# Interface edits in a minibinder against a Sphingomonas DUF2958 protein

Target, a DUF2958 domain-containing protein from Sphingomonas: MEIWFTQAERMRLLEAGAKALDDESIIPIARLFQPDGPGVWLVGELDPGNTGIAYGLADIGVGVPELGSFDLAELAMLRGALNLSVERDLAFVPRATLAELGRWATAAGRIVR

Starting minibinder, 93 residues: DDVDEVAARAIERGLRRIREEEPAMSEEELNRLRSEGREVVLEARRRREEEEEEEGGDRRRRRRRRVSSSVIAALRFFDAVRRAILRARRRQQ

Modelled complex:
């Protein structure tokens, strides 16, 4: 069940996934976060061949943010310290590419934006 | 059987939180939980690799490494342990 993206956002994510651009050209559309944990995921694409798979920048809060694909159903099942689910950050304003965000996150040891 | 760096850090984070909530837990029990966490991570990695083989050889998808699955498995394992501890305390009220 889709819970984080509007239909318009989902279509944008799928369109981006179909283009399969380089990380220097992908601007994330959504930020997901644990309200009761350290995890943050920036979402730039959905795989049109498997729409449960996203591509972006993942930070589980252990000092090693990573660019890569991740499974949205697994994320939907994740719970933090207060048994809360992952939420969408509605205040997120995408301003940089995944490549830029990845470099900044690696330097800082966490997603900073 | 070694887990990657990210998974190893997730396991140690989970153990630190358990120690904070249950400071009387022995080092032997913490080591047992560490081993169980490693097993969970390795199983999640194996299942991911099987799924990637089933998805075929799409070179675009193979260049985009799957992340988070092993770490999420570790986090879920340690959260389940924490919840079991909490339930046991409630029964002892």
């Amino acid at each position: 069940m889709e819970i984080w993206f509007t239909q318009a956002e989902r279509m944008r994510l799928l369109e981006a996934g179909a283009k399969a651009l380089d990380d220097e050209s992908i601007i994330p559309i959504a930020r997901l976060f644990q309200p009761d944990g350290p995890g943050v995921w920036l979402v730039g694409e959905l795989d049109p061949g498997n729409t449960g798979i996203a591509y972006g920048l993942a930070d589980i809060g252990v000092g090693v943010p990573e660019l890569g694909s991740f499974d949205l159903a697994e994320l939907a099942m994740l719970r933090g310290a207060l048994n809360l689910s992952v939420e969408r950050d509605l205040a997120f304003v995408p301003r940089a590419t995944l490549a830029e965000l990845g470099r900044w996150a690696t330097a800082a040891g966490r997603i900073v934006r | 059987d070694d887990v990657d760096e990210v998974a190893a850090r997730a396991i140690e984070r989970g153990l630190r939180r358990i120690r904070e909530e249950e400071p009387a837990m022995s080092e032997e029990e913490l080591n047992r939980l560490r081993s169980e966490g490693r097993e969970v991570v390795l199983e999640a990695r194996r299942r991911r690799e099987e799924e990637e083989e089933e998805e075929g050889g799409d070179r675009r998808r193979r260049r985009r490494r799957r992340v988070s699955s092993s770490v999420i498995a570790a986090l879920r394992f340690f959260d389940a342990v924490r919840r079991a501890i909490l339930r046991a305390r409630r029964r002892q009220q």

The site spanned the target's strands and neighboring loops and helices. Binder helix 1 lay against target Val62 and Val64, an arginine-rich binder loop paired with the backbone of target Ser69, and helix 3 met target Ile60, Glu74, Leu78 and Ala81. All structures and binding outcomes here were predicted, not measured.

Each mutant was built on and compared with the baseline, the best design up to that point. Residues belong to the binder unless labelled as the target's.

## The arginine-rich loop and the helices

Arg63, a loop residue with no steady target contact, was changed to Phe. With this edit, the target was predicted to be held about equally tightly, and the baseline stood. Phe63 packed against target Gly17, Glu45, Leu46, Asp47 and Tyr55, while Arg64 lost target Leu21, Glu45 and Tyr55. Gains and losses may have cancelled.

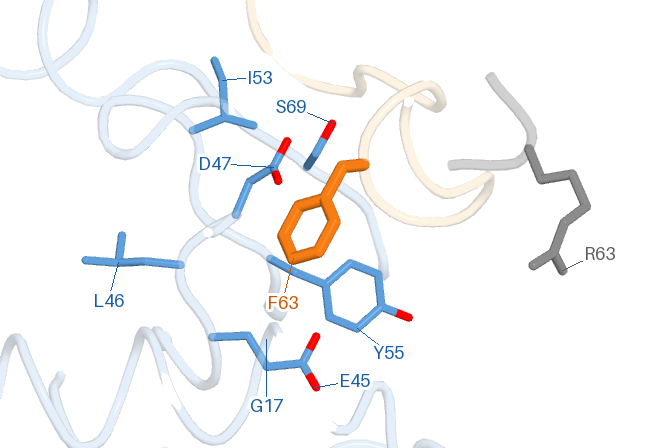
Arg63 (gray, overlaid on the new pose) to Phe (orange), with target residues including Glu45, Asp47 and Tyr55 (blue). Here and below, any dashes link polar atoms that lie close in one sampled model; some don't hold up in repeat predictions, and the text doesn't count them.

Arg17 in helix 1, which grazed target Ala81, became Phe. The substitution was neutral for predicted affinity and was not kept. The ring likewise only brushed that alanine, suggesting a peripheral position.

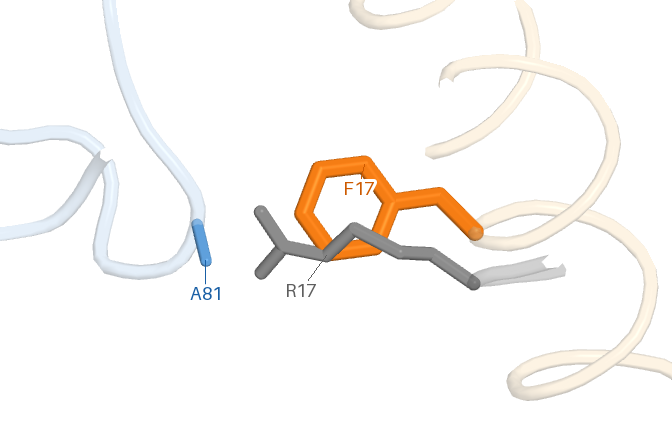
Arg17 to Phe, with target Ala81.

Arg65 to Gln was paired with Arg76 to Met. In the loop, Arg65 had formed a salt bridge with target Glu66 and paired backbones with target Ser69; Arg76 in helix 3 had skimmed target Met77 and Leu78. The computed outcome for target engagement was a loss, and the pair was dropped. No reliable pose emerged. Removing the salt bridge may have mattered, but neither edit was isolated.

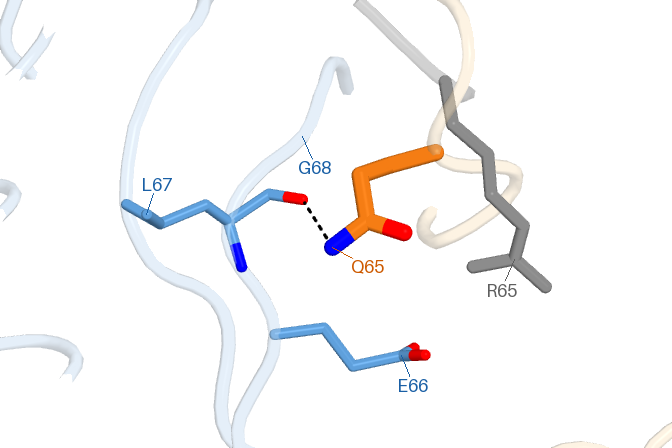
Arg65 to Gln, with target Glu66, Leu67 and Gly68.

Val6 to Tyr came with Arg66 to Thr. Val6 in helix 1 had rested on target Val64, and loop residue Arg66 had lightly touched target Ile53, Ser69, Phe70 and Asp71. Together these edits strongly disfavored predicted binding and were discarded. The binder could not be placed with certainty, so crowding by tyrosine and loss of arginine's reach both remained possible causes.

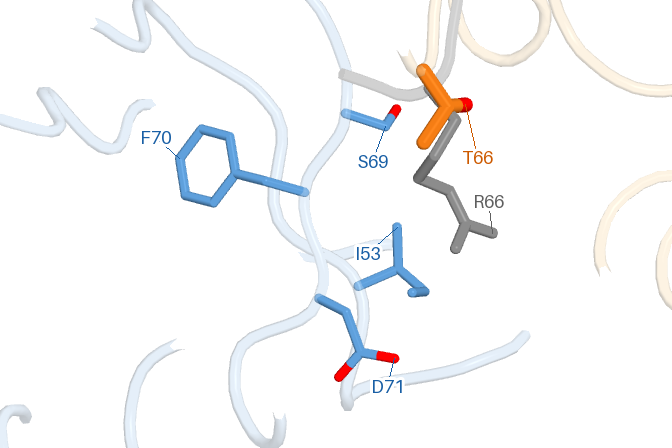
Arg66 to Thr, with target Ile53, Ser69, Phe70 and Asp71.

Arg60 to Gln and Arg64 to Leu both altered the loop. Arg60 had contacted target Ala20, while Arg64 had hydrogen-bonded to the target's Leu21 backbone, formed a salt bridge with its Glu45 and packed against its Tyr55. Modelled affinity decreased relative to the baseline, which was retained. The pose was unresolved, though removing positive charge near target Glu45 and Asp47 was a plausible cost.

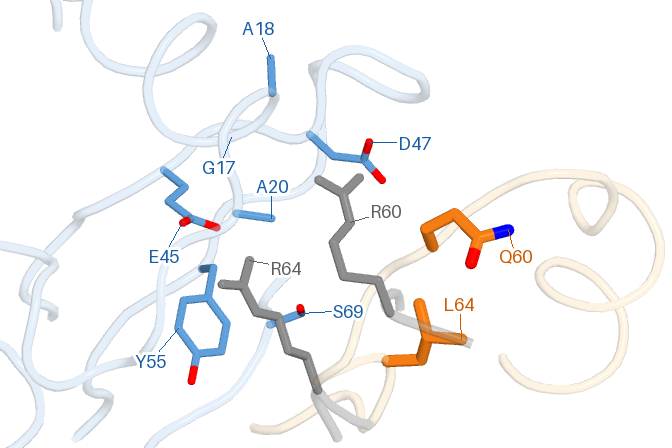
Arg60 to Gln and Arg64 to Leu, with target Ala20, Glu45, Asp47 and Tyr55.

## Helix 3, its entry loop and helix 1

Val67 to Gln accompanied Ile72 to Leu. Loop residue Val67 had lain against target Glu66 and Gly68 and paired with the target Ser69 backbone; Ile72 in helix 3 had met target Glu74 and Leu78. Under these edits, predicted affinity held roughly steady, and neither was adopted. The pose shifted, leaving Gln67 scarcely in contact and Leu72 against target Trp41, Glu74 and Leu75. New hydrogen bonds from Arg13 and Ser68 may have offset the contacts Arg65 lost.

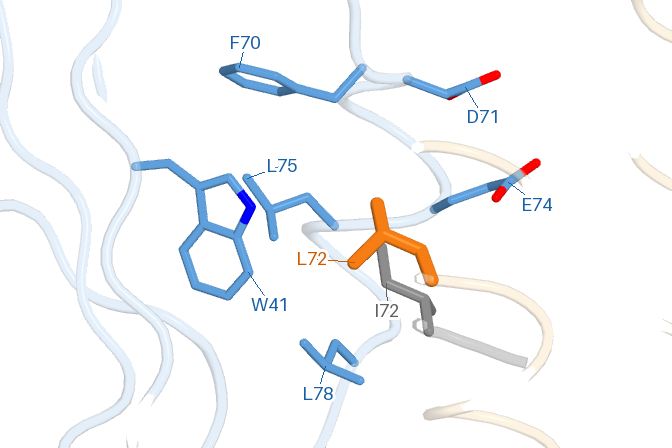
Ile72 to Leu, with target Trp41, Glu74, Leu75 and Leu78.

Ser68 to His was combined with Arg82 to Met. Ser68, just before helix 3, had hydrogen-bonded to target Trp41, and Arg82 within that helix had leaned on target Ala81. With both edits, the target was expected to be held far more tightly, and this mutant became the baseline. His68 packed against target Ala58, Ile60 and Glu66 and hydrogen-bonded to the target Val64 backbone. Met82 made little contact, but Arg83 gained bonds to the backbone of target Arg79 and Gly80. Histidine's polar ring plausibly filled space that serine could not, although the gain belonged to the pair.

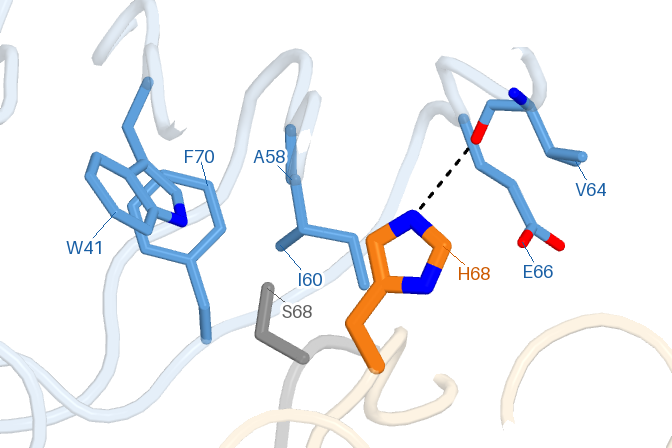
Ser68 to His, with target Trp41, Ala58, Ile60, Val64 and Glu66.

Arg9 to Leu and Arg83 to Trp replaced arginines bonded to the target backbone, at its Val62 from helix 1 and at its Arg79 and Gly80 from helix 3. The predicted outcome was a large loss, and the baseline stayed. Leu9 still touched target Val62 and Trp83 touched target Asn83, but those hydrogen bonds were gone. Exposed carbonyls on these target loops probably suited flexible donors better than hydrophobic bulk.

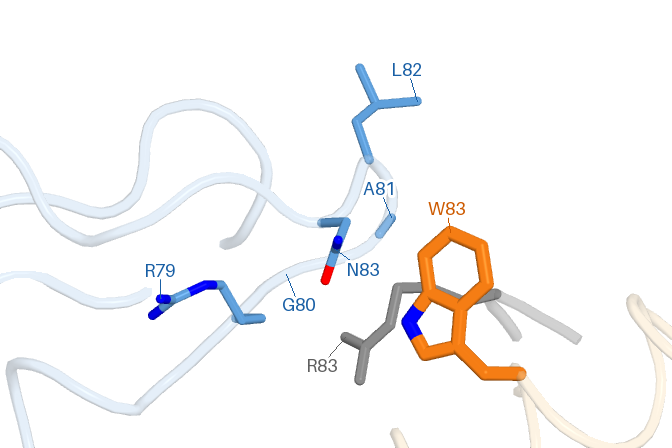
Arg83 to Trp, with target Arg79 through Asn83.

## The target's strands and their flanks

Arg63 to Phe was next made with Leu86 to Ile. In this baseline, Arg63 had engaged the target's Leu21 backbone, Glu45 and Tyr55, while Leu86 in helix 3 had grazed target Ala81 and Leu82. The edits favored modelled binding, and both were carried forward. Phe63 covered target Gly17, Glu45, Leu46, Asp47 and Tyr55, Ile86 packed against target Ala81, and Arg62 took over the bond to target Leu21. The ring seemed suited to this broad patch, but it had been neutral alone in the starting design, so Ile86 or the changed background may have contributed.

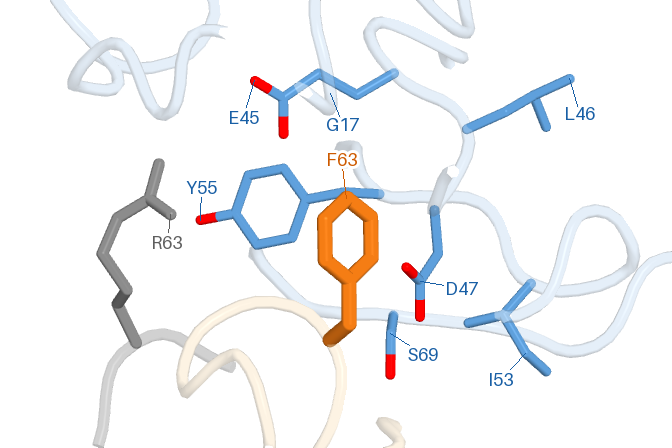
Arg63 to Phe, old binder overlaid on the new pose, with target Gly17, Glu45, Leu46, Asp47 and Tyr55.

Arg60 to Glu was joined by Arg66 to Leu. Arg60 had contacted the target's Gly17 backbone and Ala20; Arg66 had packed against target Ile53 and Phe70 and hydrogen-bonded to target Ser69. This mutant's computed affinity fell below the baseline's, and it was set aside. Neither new residue kept steady contact, perhaps because neither side chain could donate the lost hydrogen bonds.

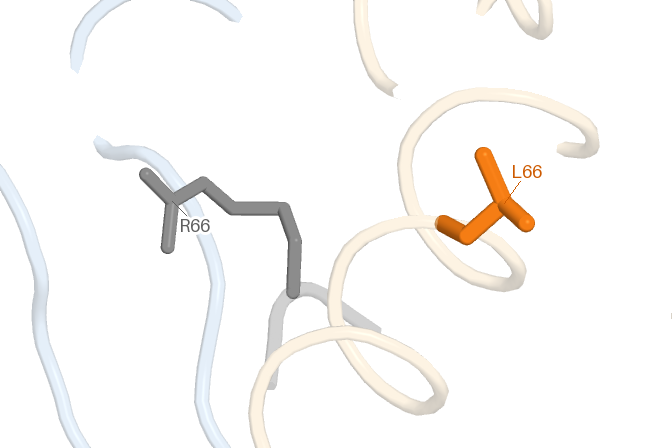
Arg66 to Leu, with the old binder overlaid on the new pose.

Val6 to Ser was tested with His68 to Ile. Both original residues had touched target Val64, and His68 had also bonded to its backbone and met target Ala58 and Ile60. Under these edits, expected affinity dropped sharply, and both were rejected. No dependable pose resulted. Losing either valine's nonpolar packing or histidine's hydrogen bond could have been responsible.

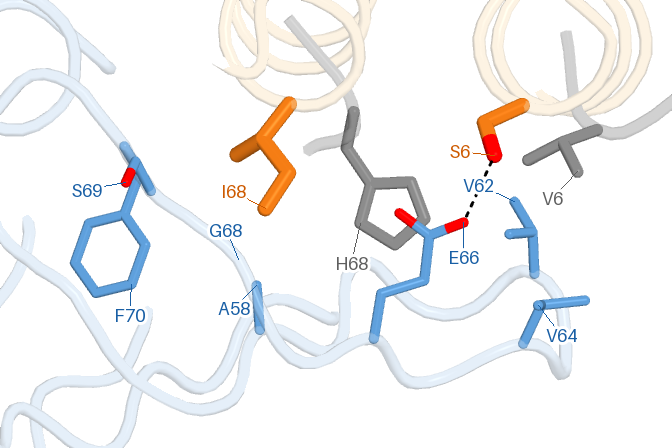
Val6 to Ser and His68 to Ile, with target Ala58, Val62, Val64 and Glu66.

Val67, lying along target Glu66, Gly68 and Ser69, was changed to Glu. The target was predicted to be held about as tightly, so the baseline was unchanged. Glu67 had no stable contact, and Arg65 lost its salt bridge to target Glu66. A new bridge from Arg48 to target Asp71 and added helix 1 packing may have compensated.

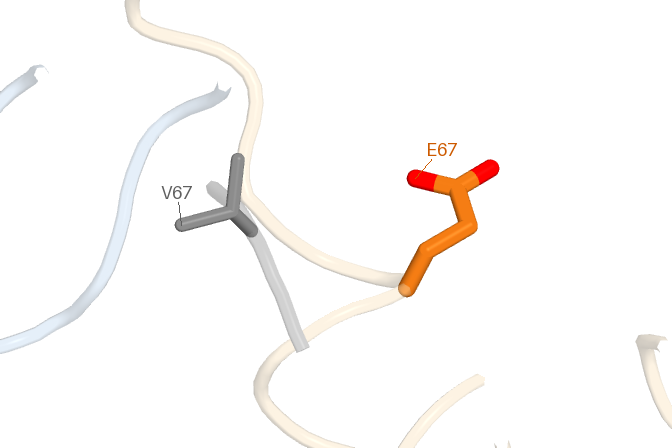
Val67 to Glu, with the old binder overlaid on the new pose.

## Contacts around target Ile53, Ile60 and Glu74

Ala10 to Leu was paired with Ile72 to Ser. Ala10 in helix 1 had just reached target Val62, and Ile72 had rested on target Glu74. The double substitution greatly reduced predicted affinity and was not retained. With no clear pose, crowding at position 10 could not be distinguished from lost packing at position 72.

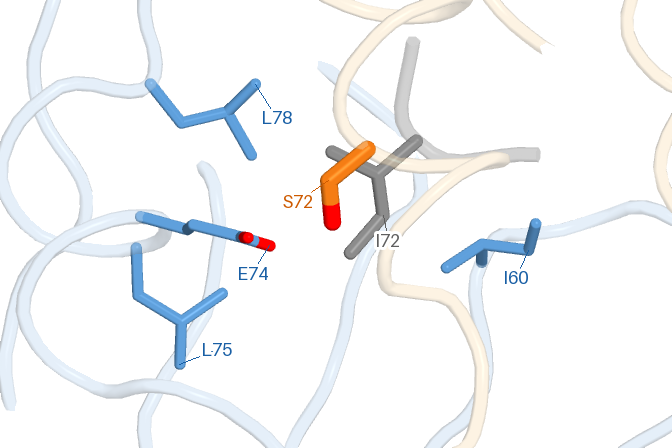
Ile72 to Ser, with target Ile60, Glu74, Leu75 and Leu78.

Ile72 to Ser was then made alone, altering the same contact with target Glu74. The computed outcome was again a large loss, and Ile72 stayed. The pose was again uncertain, but serine alone was enough to cause a steep decline. Since leucine had been tolerated in an earlier pair, this position probably needed hydrophobic bulk, whether for the interface or for the binder's fold.

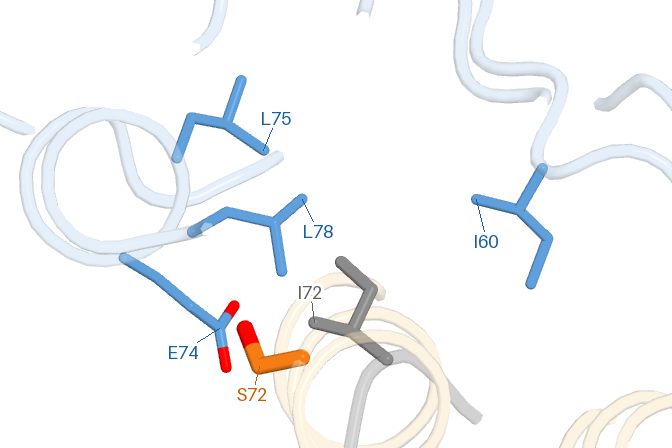
Ile72 to Ser, mutant overlaid on the baseline pose, with target Ile60, Glu74, Leu75 and Leu78.

Arg66, in contact with target Ile53, Ser69 and Phe70, became Ile. This loop edit disfavored predicted binding and was dropped. Ile66 packed against target Ile53 and Ser69 but lacked the hydrogen bond and the contact with target Phe70. Arginine's length and donor groups likely mattered, consistent with the earlier mutants carrying Thr or Leu here.

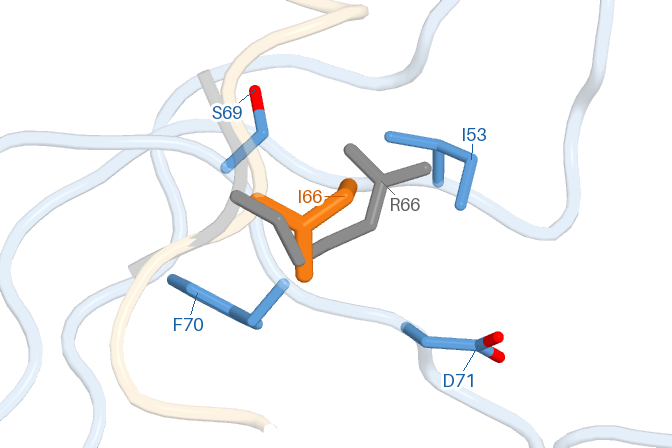
Arg66 to Ile, with target Ile53, Ser69, Phe70 and Asp71.

Val71 in helix 3, which sat against target Ile60, became Ala. Modelled affinity increased relative to the baseline, and the edit was kept. Ala71 hardly touched that isoleucine, yet Arg9 gained packing against target Val64, Arg13 against target Val62, and the Arg66 backbone bonded to target Ser69. The smaller side chain may have let the surrounding interface settle closer.

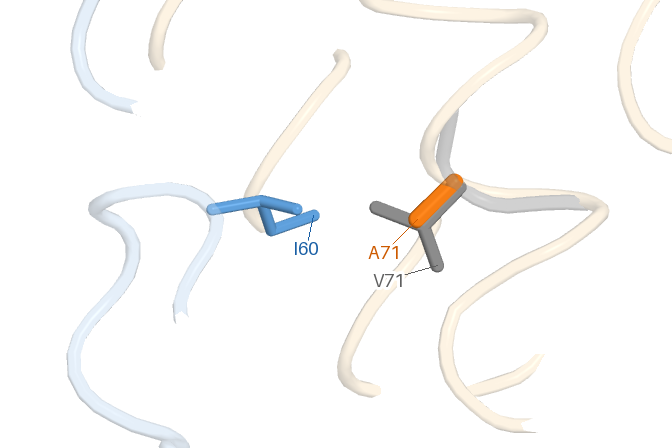
Val71 to Ala, with target Ile60.

## The whole interface

The best design carried Arg63 to Phe, Ser68 to His, Val71 to Ala, Arg82 to Met and Leu86 to Ile. Its modelled interface was well defined, and its predicted binding was far better than at the start.

Final sequence: DDVDEVAARAIERGLRRIREEEPAMSEEELNRLRSEGREVVLEARRRREEEEEEEGGDRRRRFRRRVHSSAIAALRFFDAVMRAIIRARRRQQ

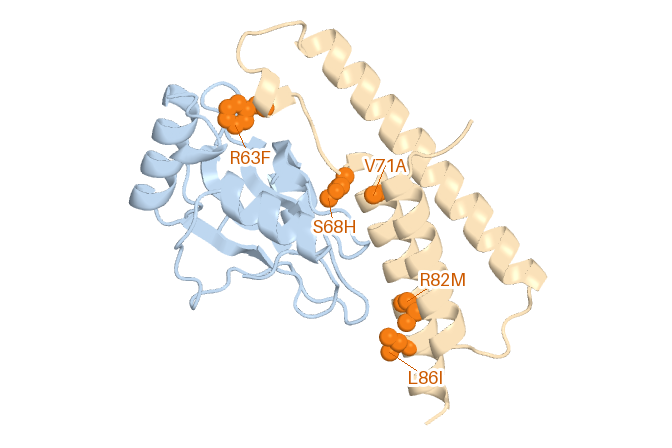
The final complex, with the target pale blue, the binder pale orange and side chains that differ from the start as orange spheres.

The predictions favored a loop paired with the target Ser69 backbone and flanked by rings: Phe63 over target Leu46 and Tyr55, and His68 against target Ala58 and Ile60, bonded to the target Val64 backbone. Each ring was adopted with a partner edit, so its own contribution remained an inference. Single edits supported a long hydrogen-bond donor at position 66, a small residue at 71 and a bulky aliphatic one at 72, although Ile72 made no steady target contact in the final model.

On the flanks, the favored designs kept nonpolar Val6 against target Val64, with Arg9 and Arg83 donating hydrogen bonds to the target's loops. Positions 17 and 67 tolerated the edits tried, without benefit. The predictions argued against serine at 72 and shorter side chains at 66 and, on the weaker evidence of paired edits, against replacing Val6 or His68 or broadly stripping arginines that faced the target's carbonyls and acidic residues.